Biochemist: How does a nanobody grip a surface where greasy side chains and proline-rich loops lie among charged and polar groups? It has to cover the former without stranding the latter away from water. That is the problem at this site on an ABM domain-containing protein from Actinomycetes.

The target sequence is: MTYAFTYDVPINTEIYARIRAGIGPERPTGLIAHLAYGIENGLRYVEVWQSKDDWEAFEHDRLHPVVHPMLQEMLGFVPPEPPRATLDIIDAWTADHSLTP

The starting nanobody is: QVQLQESGGGLVQAGGSLRLSCAASGSPISGYIMGWYRQAPGKLRELVAAIDQFGITYYADSVKGRFTISRDNAKNTVYLQMNSLKAEDTAVYYCNAIRLGGSGVVHYWGQGTQVTVSS

Co-folded model of the target and the binder:
């Protein structure tokens, strides 16, 4: 089942670029779409994944190993995960493929 | 750049409550991660609580369930509600503002306010 959500992070585009560099260029298994755009005082991410398991594997194996040390260095602590707002994706069209729930 | 001034410290009996305020000037706090740190004599300064621009909070384990951080961006003020106070909470409490910018992180500090918890 498709897993989609949004969440906000209090970072700028330079910090975002450092995170992306740490994750590396390999496209994560199960990623359908990742959008990151500017909002007041931070960025909003939109995440669309083939499954919740695929997101969780990416989160644990690739995202957290980059962001947790960075947050510890910058803030002196690792904050709790940002709250997520679930999206009920009924259809998605991209340049590479279509998404069917 | 932001300037921070704490208030609300004092002497309180164990089990009591106290509310700290941190008034900010020079810049809106809406752009900062705000926090409270404390330092007891002979100890390192430690994080107590933090709240980000979106209202997401973090607490040190030693204060979870007893302390509450909040922000009022309209008043440019951050608060720390301290309940069920213990002798080990005795410290100077500092307000902190963090800006994530450019190539790094900038911390701004207040002067501190003394909290003394008597048994």
């Amino acid at each position: 089942m498709t897993y989609a959500f949004t969440y906000d992070v209090p970072i700028n585009t330079e910090i975002y670029a450092r995170i992306r560099a740490g994750i590396g260029p390999e496209r994560p298994t199960g990623l359908i779409a990742h959008l990151a755009y500017g909002i007041e005082n931070g960025l909003r991410y939109v995440e669309v994944w083939q499954s919740k398991d695929d997101w969780e594997a990416f989160e644990h194996d690739r995202l957290h190993p980059v962001v947790h040390p960075m947050l510890q260095e910058m803030l002196g602590f690792v904050p709790p995960e940002p709250p997520r707002a679930t999206l009920d994706i009924i259809d998605a069209w991209t340049a590479d493929h279509s998404l069917t729930p | 750049q932001v300037q921070l001034q704490e208030s609300g410290g004092g002497l309180v009996q164990a089990g009591g409550s106290l509310r700290l305020s941190c008034a900010a000037s020079g810049s809106p706090i809406s752009g900062y991660i705000m926090g409270w740190y404390r330092q007891a004599p002979g100890k390192l300064r430690e994080l107590v609580a933090a709240i980000d621009q979106f209202g997401i909070t973090y607490y040190a384990d030693s204060v979870k369930g007893r302390f509450t951080i909040s922000r009022d961006n309209a008043k440019n003020t951050v608060y720390l509600q301290m309940n069920s106070l213990k002798a080990e909470d005795t410290a100077v409490y500092y307000c902190n503002a963090i800006r994530l910018g450019g190539s790094g992180v900038v911390h701004y500090w207040g002067q501190g306010t003394q909290v003394t918890v008597s048994s």

Structural biologist: All structures and outcomes here are computed predictions, with no experimental measurement behind them. Numbering runs sequentially along each chain, not by an antibody scheme. Initially, binder F54 lies against target D8, V9, P10 and I39, while binder I33, L47, A50, Y58, I98 and V105 together cover target M74, L75, F77 and P80.

Biochemist: The first candidate carries Q53->P and Y58->M, both in the binder's CDR2. How does it fare?

Structural biologist: It ranks far better and becomes the incumbent, the design that subsequent mutations build on. Binder residue 53 shifts from target N41 to P10. M58 keeps tyrosine's contacts with target F77 and P80 and adds V78, while binder L100 and H107 now meet target L75. Proline may stiffen the loop, and flexible methionine may suit the nonpolar patch, but their contributions cannot be separated.

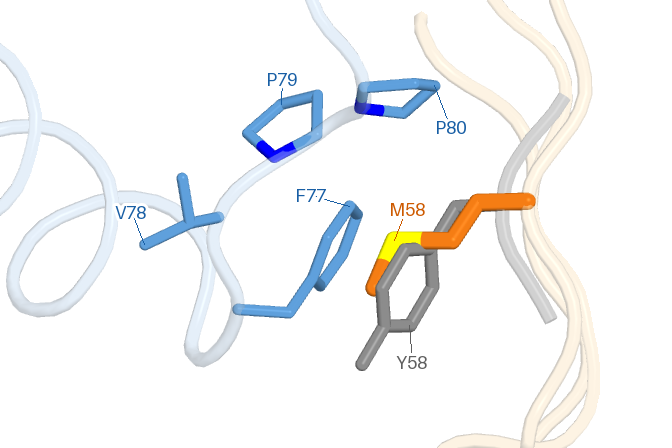
Binder Y58->M beside target F77, V78, P79 and P80, with the old side chain gray, the new one orange and target residues blue. Here and below, any dashes link polar atoms that lie close in one sampled model; a bond that most other predictions lack is treated as absent in the text.

Biochemist: What about I56->V, also in CDR2?

Structural biologist: The ranking is essentially unchanged, so the incumbent stays. Either side chain rests against target P83, suggesting that isoleucine's extra carbon adds little.

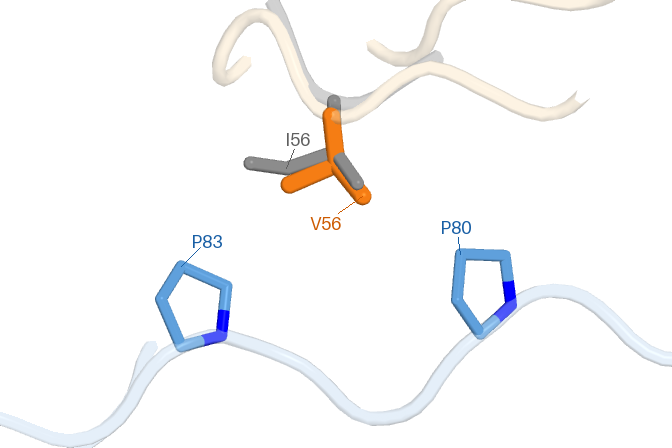
Binder I56->V near target P80 and P83.

Biochemist: And D52->Y with F54->S in the same loop?

Structural biologist: That pair ranks far worse. Binder D52 only grazes target P10, whereas F54 covers the patch from target D8 to P10, plus I39. The mutant cannot be placed reliably, so its contacts are unknown. Losing the ring at 54 or crowding position 52 could each be responsible.

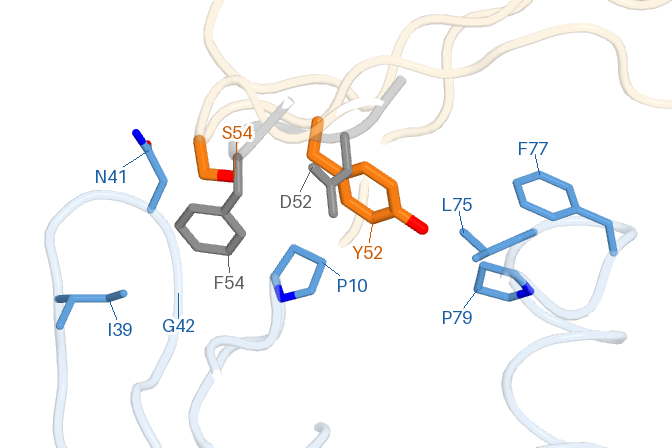
Binder F54->S and D52->Y, with target P10, I39, N41 and F77.

Biochemist: Suppose F54->I comes with S30->T in CDR1.

Structural biologist: This is predicted to diminish binding sharply. The incumbent has a backbone hydrogen bond from binder S30 to target N41, along with the F54 contacts, but this candidate has no dependable binding geometry. Branched isoleucine may be a poor substitute for a flat ring, though threonine could share the blame.

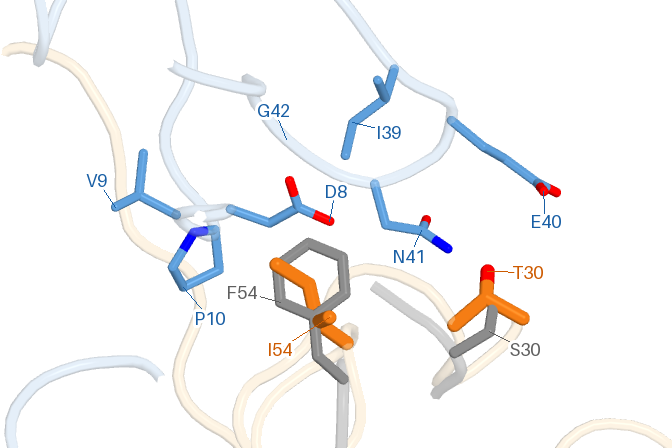
Binder F54->I and S30->T, with target D8, V9, P10, I39 and N41.

Biochemist: What does F54->G do alone?

Structural biologist: It ranks far worse, and no trustworthy arrangement of the complex emerges. This isolates binder position 54. Glycine leaves no side chain to cover target V9, P10 and I39, and may also loosen CDR2.

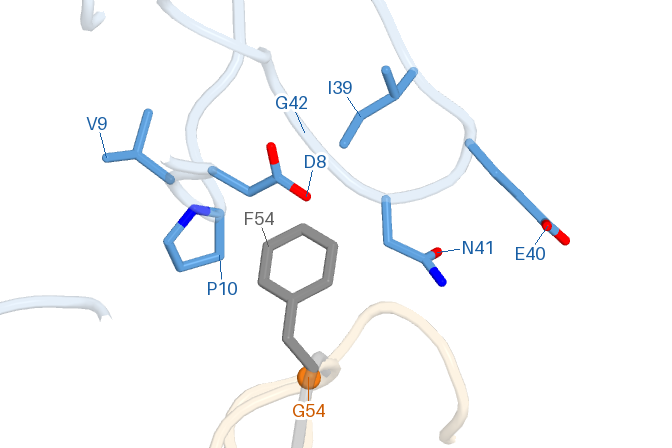
Binder F54->G beside target D8, V9, P10 and I39.

Biochemist: How about its neighbor, with P53->S?

Structural biologist: Predicted binding diminishes greatly. Serine forms a hydrogen bond to the backbone of target N41 but gives up proline's contact with target P10. I infer that the nonpolar contact, or proline's restraint on the loop, is worth more than a bond for which water competes.

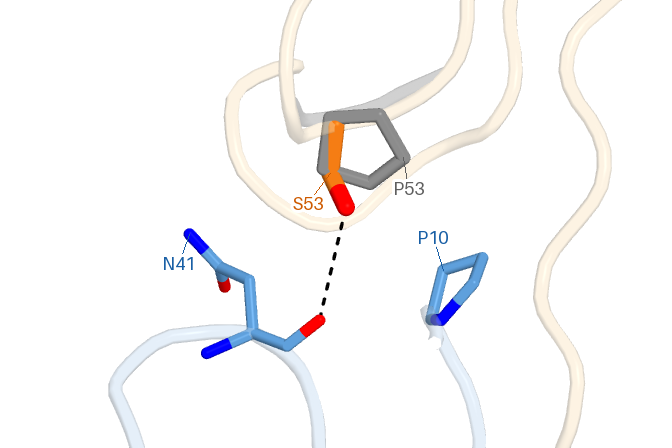
Binder P53->S near target P10 and N41.

Biochemist: In CDR1, what comes of G31->F?

Structural biologist: It ranks worse. Binder residue 31 only brushes target N41 either way, and binder F54 gains a contact with that same asparagine. The contacts don't explain the decline; perhaps the new ring is left exposed.

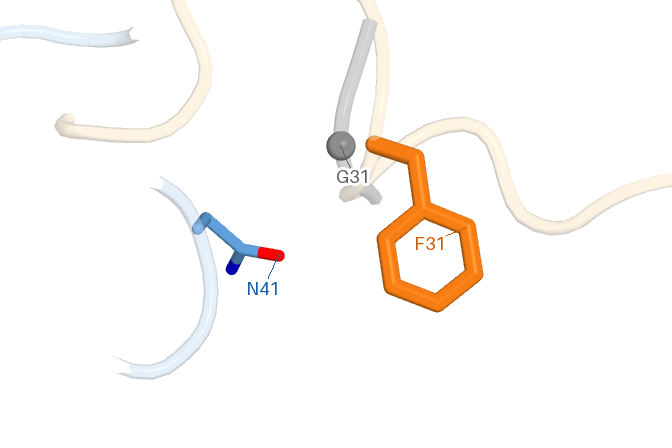
Binder G31->F beside target N41.

Biochemist: Take F54->K and M58->D in CDR2, with S103->Q in CDR3.

Structural biologist: The combination ranks far worse, with its position on the target uncertain. Binder S103 merely skims target E14, but F54 and M58 cover largely nonpolar patches around target P10 and F77. Burying charges there is probably costly, although no single mutation is isolated.

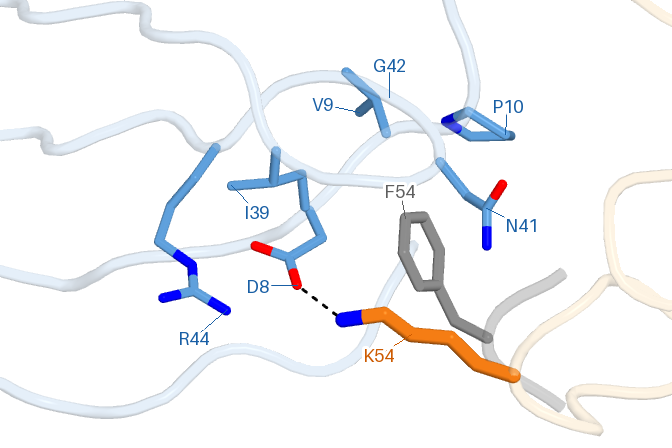
Binder F54->K, with target D8, V9, P10, I39 and R44.

Biochemist: What happens with just D52->S in CDR2?

Structural biologist: It ranks far worse. Aspartate's faint contact with target P10 disappears, and binder H107 leaves target L75, while binder I56 picks up target P80 and P82. These scattered shifts suggest that D52 helps set the loop's shape or the nanobody's orientation, despite touching so little itself.

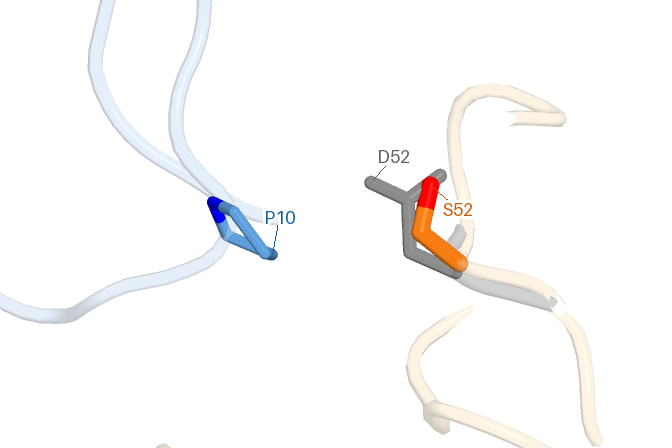
Binder D52->S near target P10.

Biochemist: And L100->W in CDR3?

Structural biologist: It is predicted to boost binding, and this candidate becomes the incumbent. Leucine touches target M74 and L75. Tryptophan keeps both, extends to P10, I11 and I15, and hydrogen-bonds to the P10 backbone. Its broad indole, with an NH donor, seems suited to a greasy surface edged by backbone carbonyls. The backbones of binder G102 and S103 also gain hydrogen bonds to target N12 and R18, respectively, though binder H107 loses its contact with target L75.

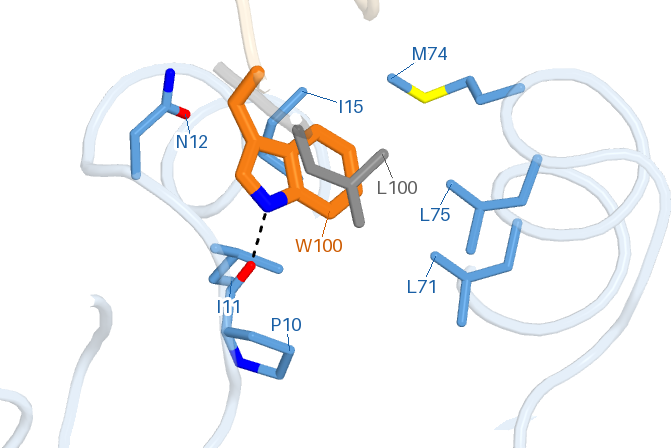
Binder L100->W among target P10, I11, I15, M74 and L75.

Biochemist: How does G31->N in CDR1 with F54->W in CDR2 compare?

Structural biologist: It ranks far worse. Binder residue 31 still hardly reaches target N41. W54 retains phenylalanine's partners and adds target N41 and G42, and binder H107 regains target L75. However, binder S30 loses its hydrogen bond to N41, and binder P53 comes off target P10. The larger ring may displace its neighbors, though N31 could contribute.

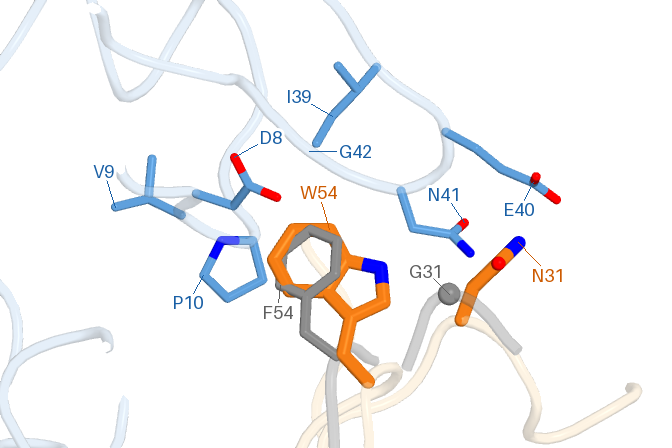
Binder F54->W and G31->N, with target P10, I39, N41 and G42.

Biochemist: Now I56->V returns, alongside G101->M and H107->L in CDR3. What is the result?

Structural biologist: This candidate ranks better, and all three mutations enter the incumbent. Binder V56 still meets target P83. M101 lightly touches target N12, where glycine has no steady partner, and L107 gives up histidine's hydrogen bond to the target M74 backbone without a lasting replacement. Meanwhile, binder W100 reaches target L71. Since I56->V alone is neutral in the earlier candidate, a resettled CDR3 is a plausible explanation.

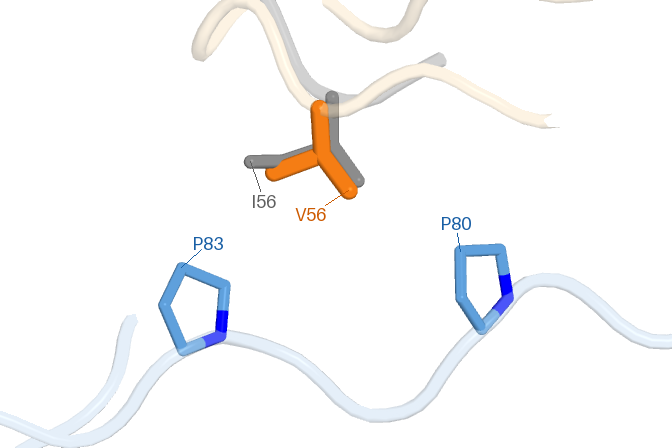
Binder I56->V beside target P80 and P83.

Biochemist: What about I98->L, W100->F and G102->Y, all in CDR3?

Structural biologist: Together they diminish predicted binding. Binder L98 sits more fully against target L75 than isoleucine does, and Y102 preserves the backbone hydrogen bond to target N12. F100 covers much of tryptophan's patch but loses target L71 and the bond to the P10 backbone. Phenylalanine's lack of a side-chain donor may matter, as may the other mutations.

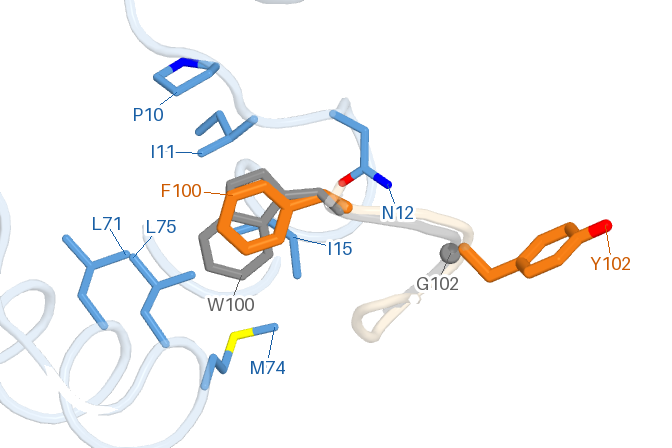
Binder W100->F and G102->Y, with target P10, N12, I15, L71 and L75.

Biochemist: And S30->Q in CDR1, with W100->V and S103->R in CDR3?

Structural biologist: It ranks about level, leaving the incumbent in place. Binder V100 touches target I11, N12 and I15, surrendering the P10 bond and L71, M74 and L75. Binder R103 replaces serine's glancing contacts by lying against target E14 and making a backbone hydrogen bond to R18. Binder residue 30 switches its hydrogen bonding from target N41 to E40. These polar interactions may offset the smaller side chain at 100.

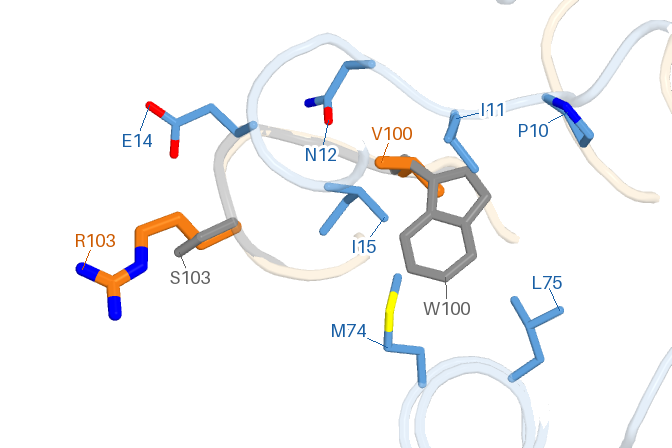
Binder W100->V and S103->R, with target I11, N12, E14 and I15.

Biochemist: What is the effect of G102->A by itself?

Structural biologist: It ranks far worse. The binder's backbone hydrogen bond to target N12 is lost, leaving only light contact with N12 and E14. Glycine may permit a turn or close approach that alanine disfavors. Yet Y102 keeps that bond in another combination, so size alone is not the explanation.

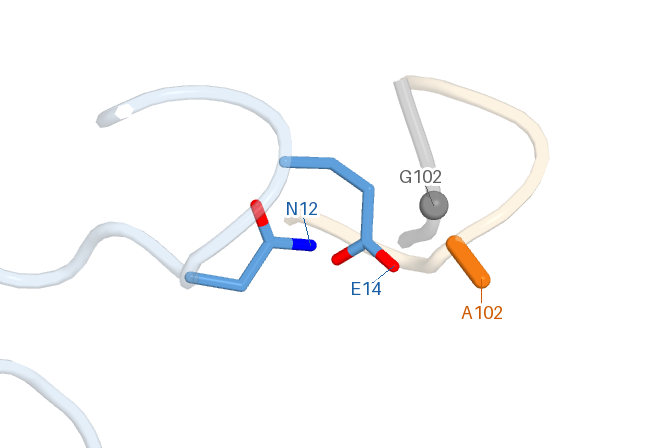
Binder G102->A near target N12 and E14.

Biochemist: How do W100->I and G102->R do together?

Structural biologist: They are predicted to diminish binding greatly. Of tryptophan's partners, binder I100 retains only target I15. Binder R102 loses the backbone bond and just skirts target N12 and E14. CDR3 apparently sheds both nonpolar and polar contacts without compensation.

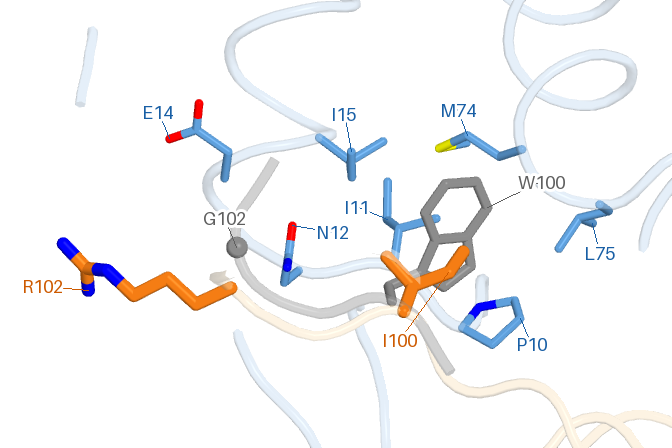
Binder W100->I and G102->R, with target N12, E14, I15 and M74.

Biochemist: Consider G31->L in CDR1 with W100->Y and G102->K.

Structural biologist: That ranks far worse. The modelled complex is too uncertain to show what replaces the contacts of binder W100 and G102, or the slight touch of G31 on target N41. Other single substitutions at both glycines rank worse, so tyrosine cannot be singled out.

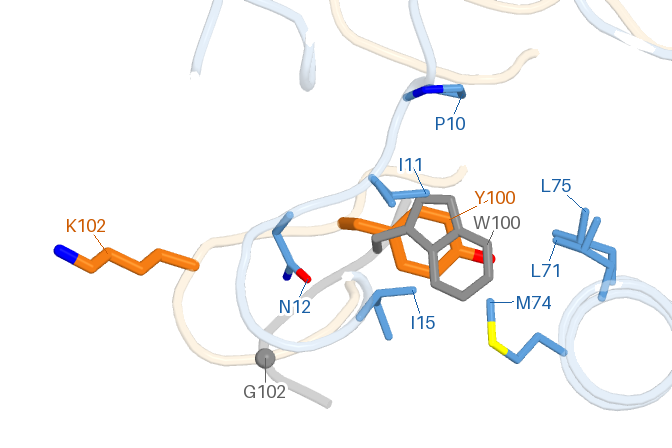
Binder W100->Y and G102->K, with target P10, N12, I15 and L75.

Biochemist: And S30->H in CDR1?

Structural biologist: It makes no appreciable difference, and the incumbent stands. Histidine keeps the backbone hydrogen bond to target N41 and adds another through its side chain. That bond may do little more than replace one with water.

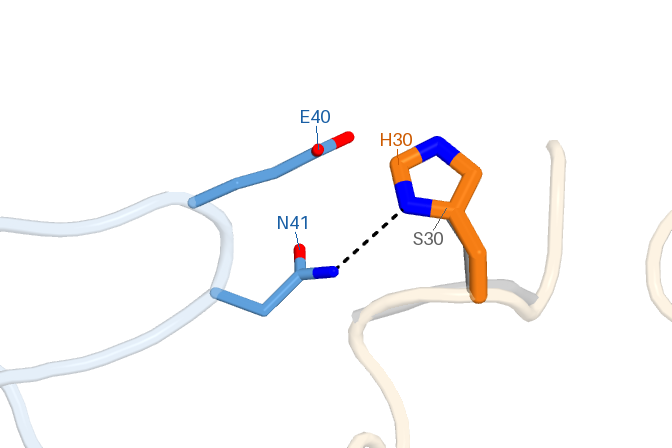
Binder S30->H beside target E40 and N41.

Biochemist: Which design comes out best overall?

Structural biologist: The one carrying Q53->P, I56->V, Y58->M, L100->W, G101->M and H107->L. It ranks far better than the start, and its interface is predicted with confidence.

Its sequence is: QVQLQESGGGLVQAGGSLRLSCAASGSPISGYIMGWYRQAPGKLRELVAAIDPFGVTMYADSVKGRFTISRDNAKNTVYLQMNSLKAEDTAVYYCNAIRWMGSGVVLYWGQGTQVTVSS

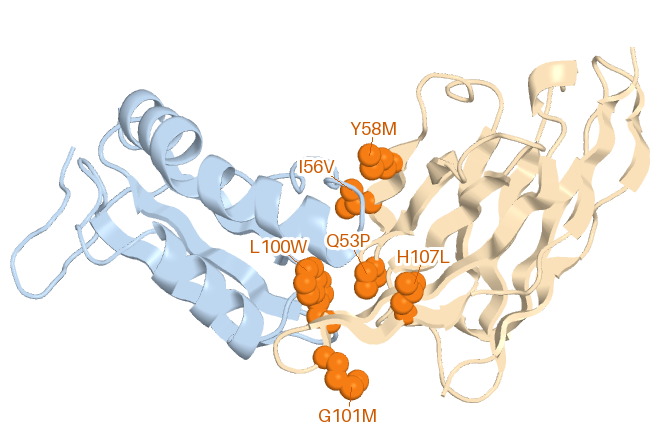
The whole final complex, with the target pale blue, the binder pale orange and side chains that differ from the start as orange spheres.

Biochemist: So what does this target want from a binder?

Structural biologist: The predictions favor well-fitted nonpolar side chains, supported by backbone hydrogen bonds. In CDR2, that means phenylalanine at 54 over target D8, V9, P10 and I39, with proline at 53 and aspartate at 52 probably shaping the loop. Methionine at 58, favored together with P53, joins binder L47 and A50 around target F77. Either valine or isoleucine serves at 56.

In CDR3, they favor tryptophan at 100, spanning target I11, I15, L71, M74 and L75 while bonding to the P10 backbone, although valine holds level when accompanied by binder Q30 and R103. Glycine is preferred at 102, beside target N12. In CDR1, position 30 tolerates some other polar residues, without evident gain.

The predictions argue against replacing binder F54 or the glycines at 31 and 102, and probably against putting charge on the nonpolar patches. They also discourage judging by contacts alone: an added hydrogen bond can bring nothing, while a residue as lightly engaged as binder D52 can matter greatly.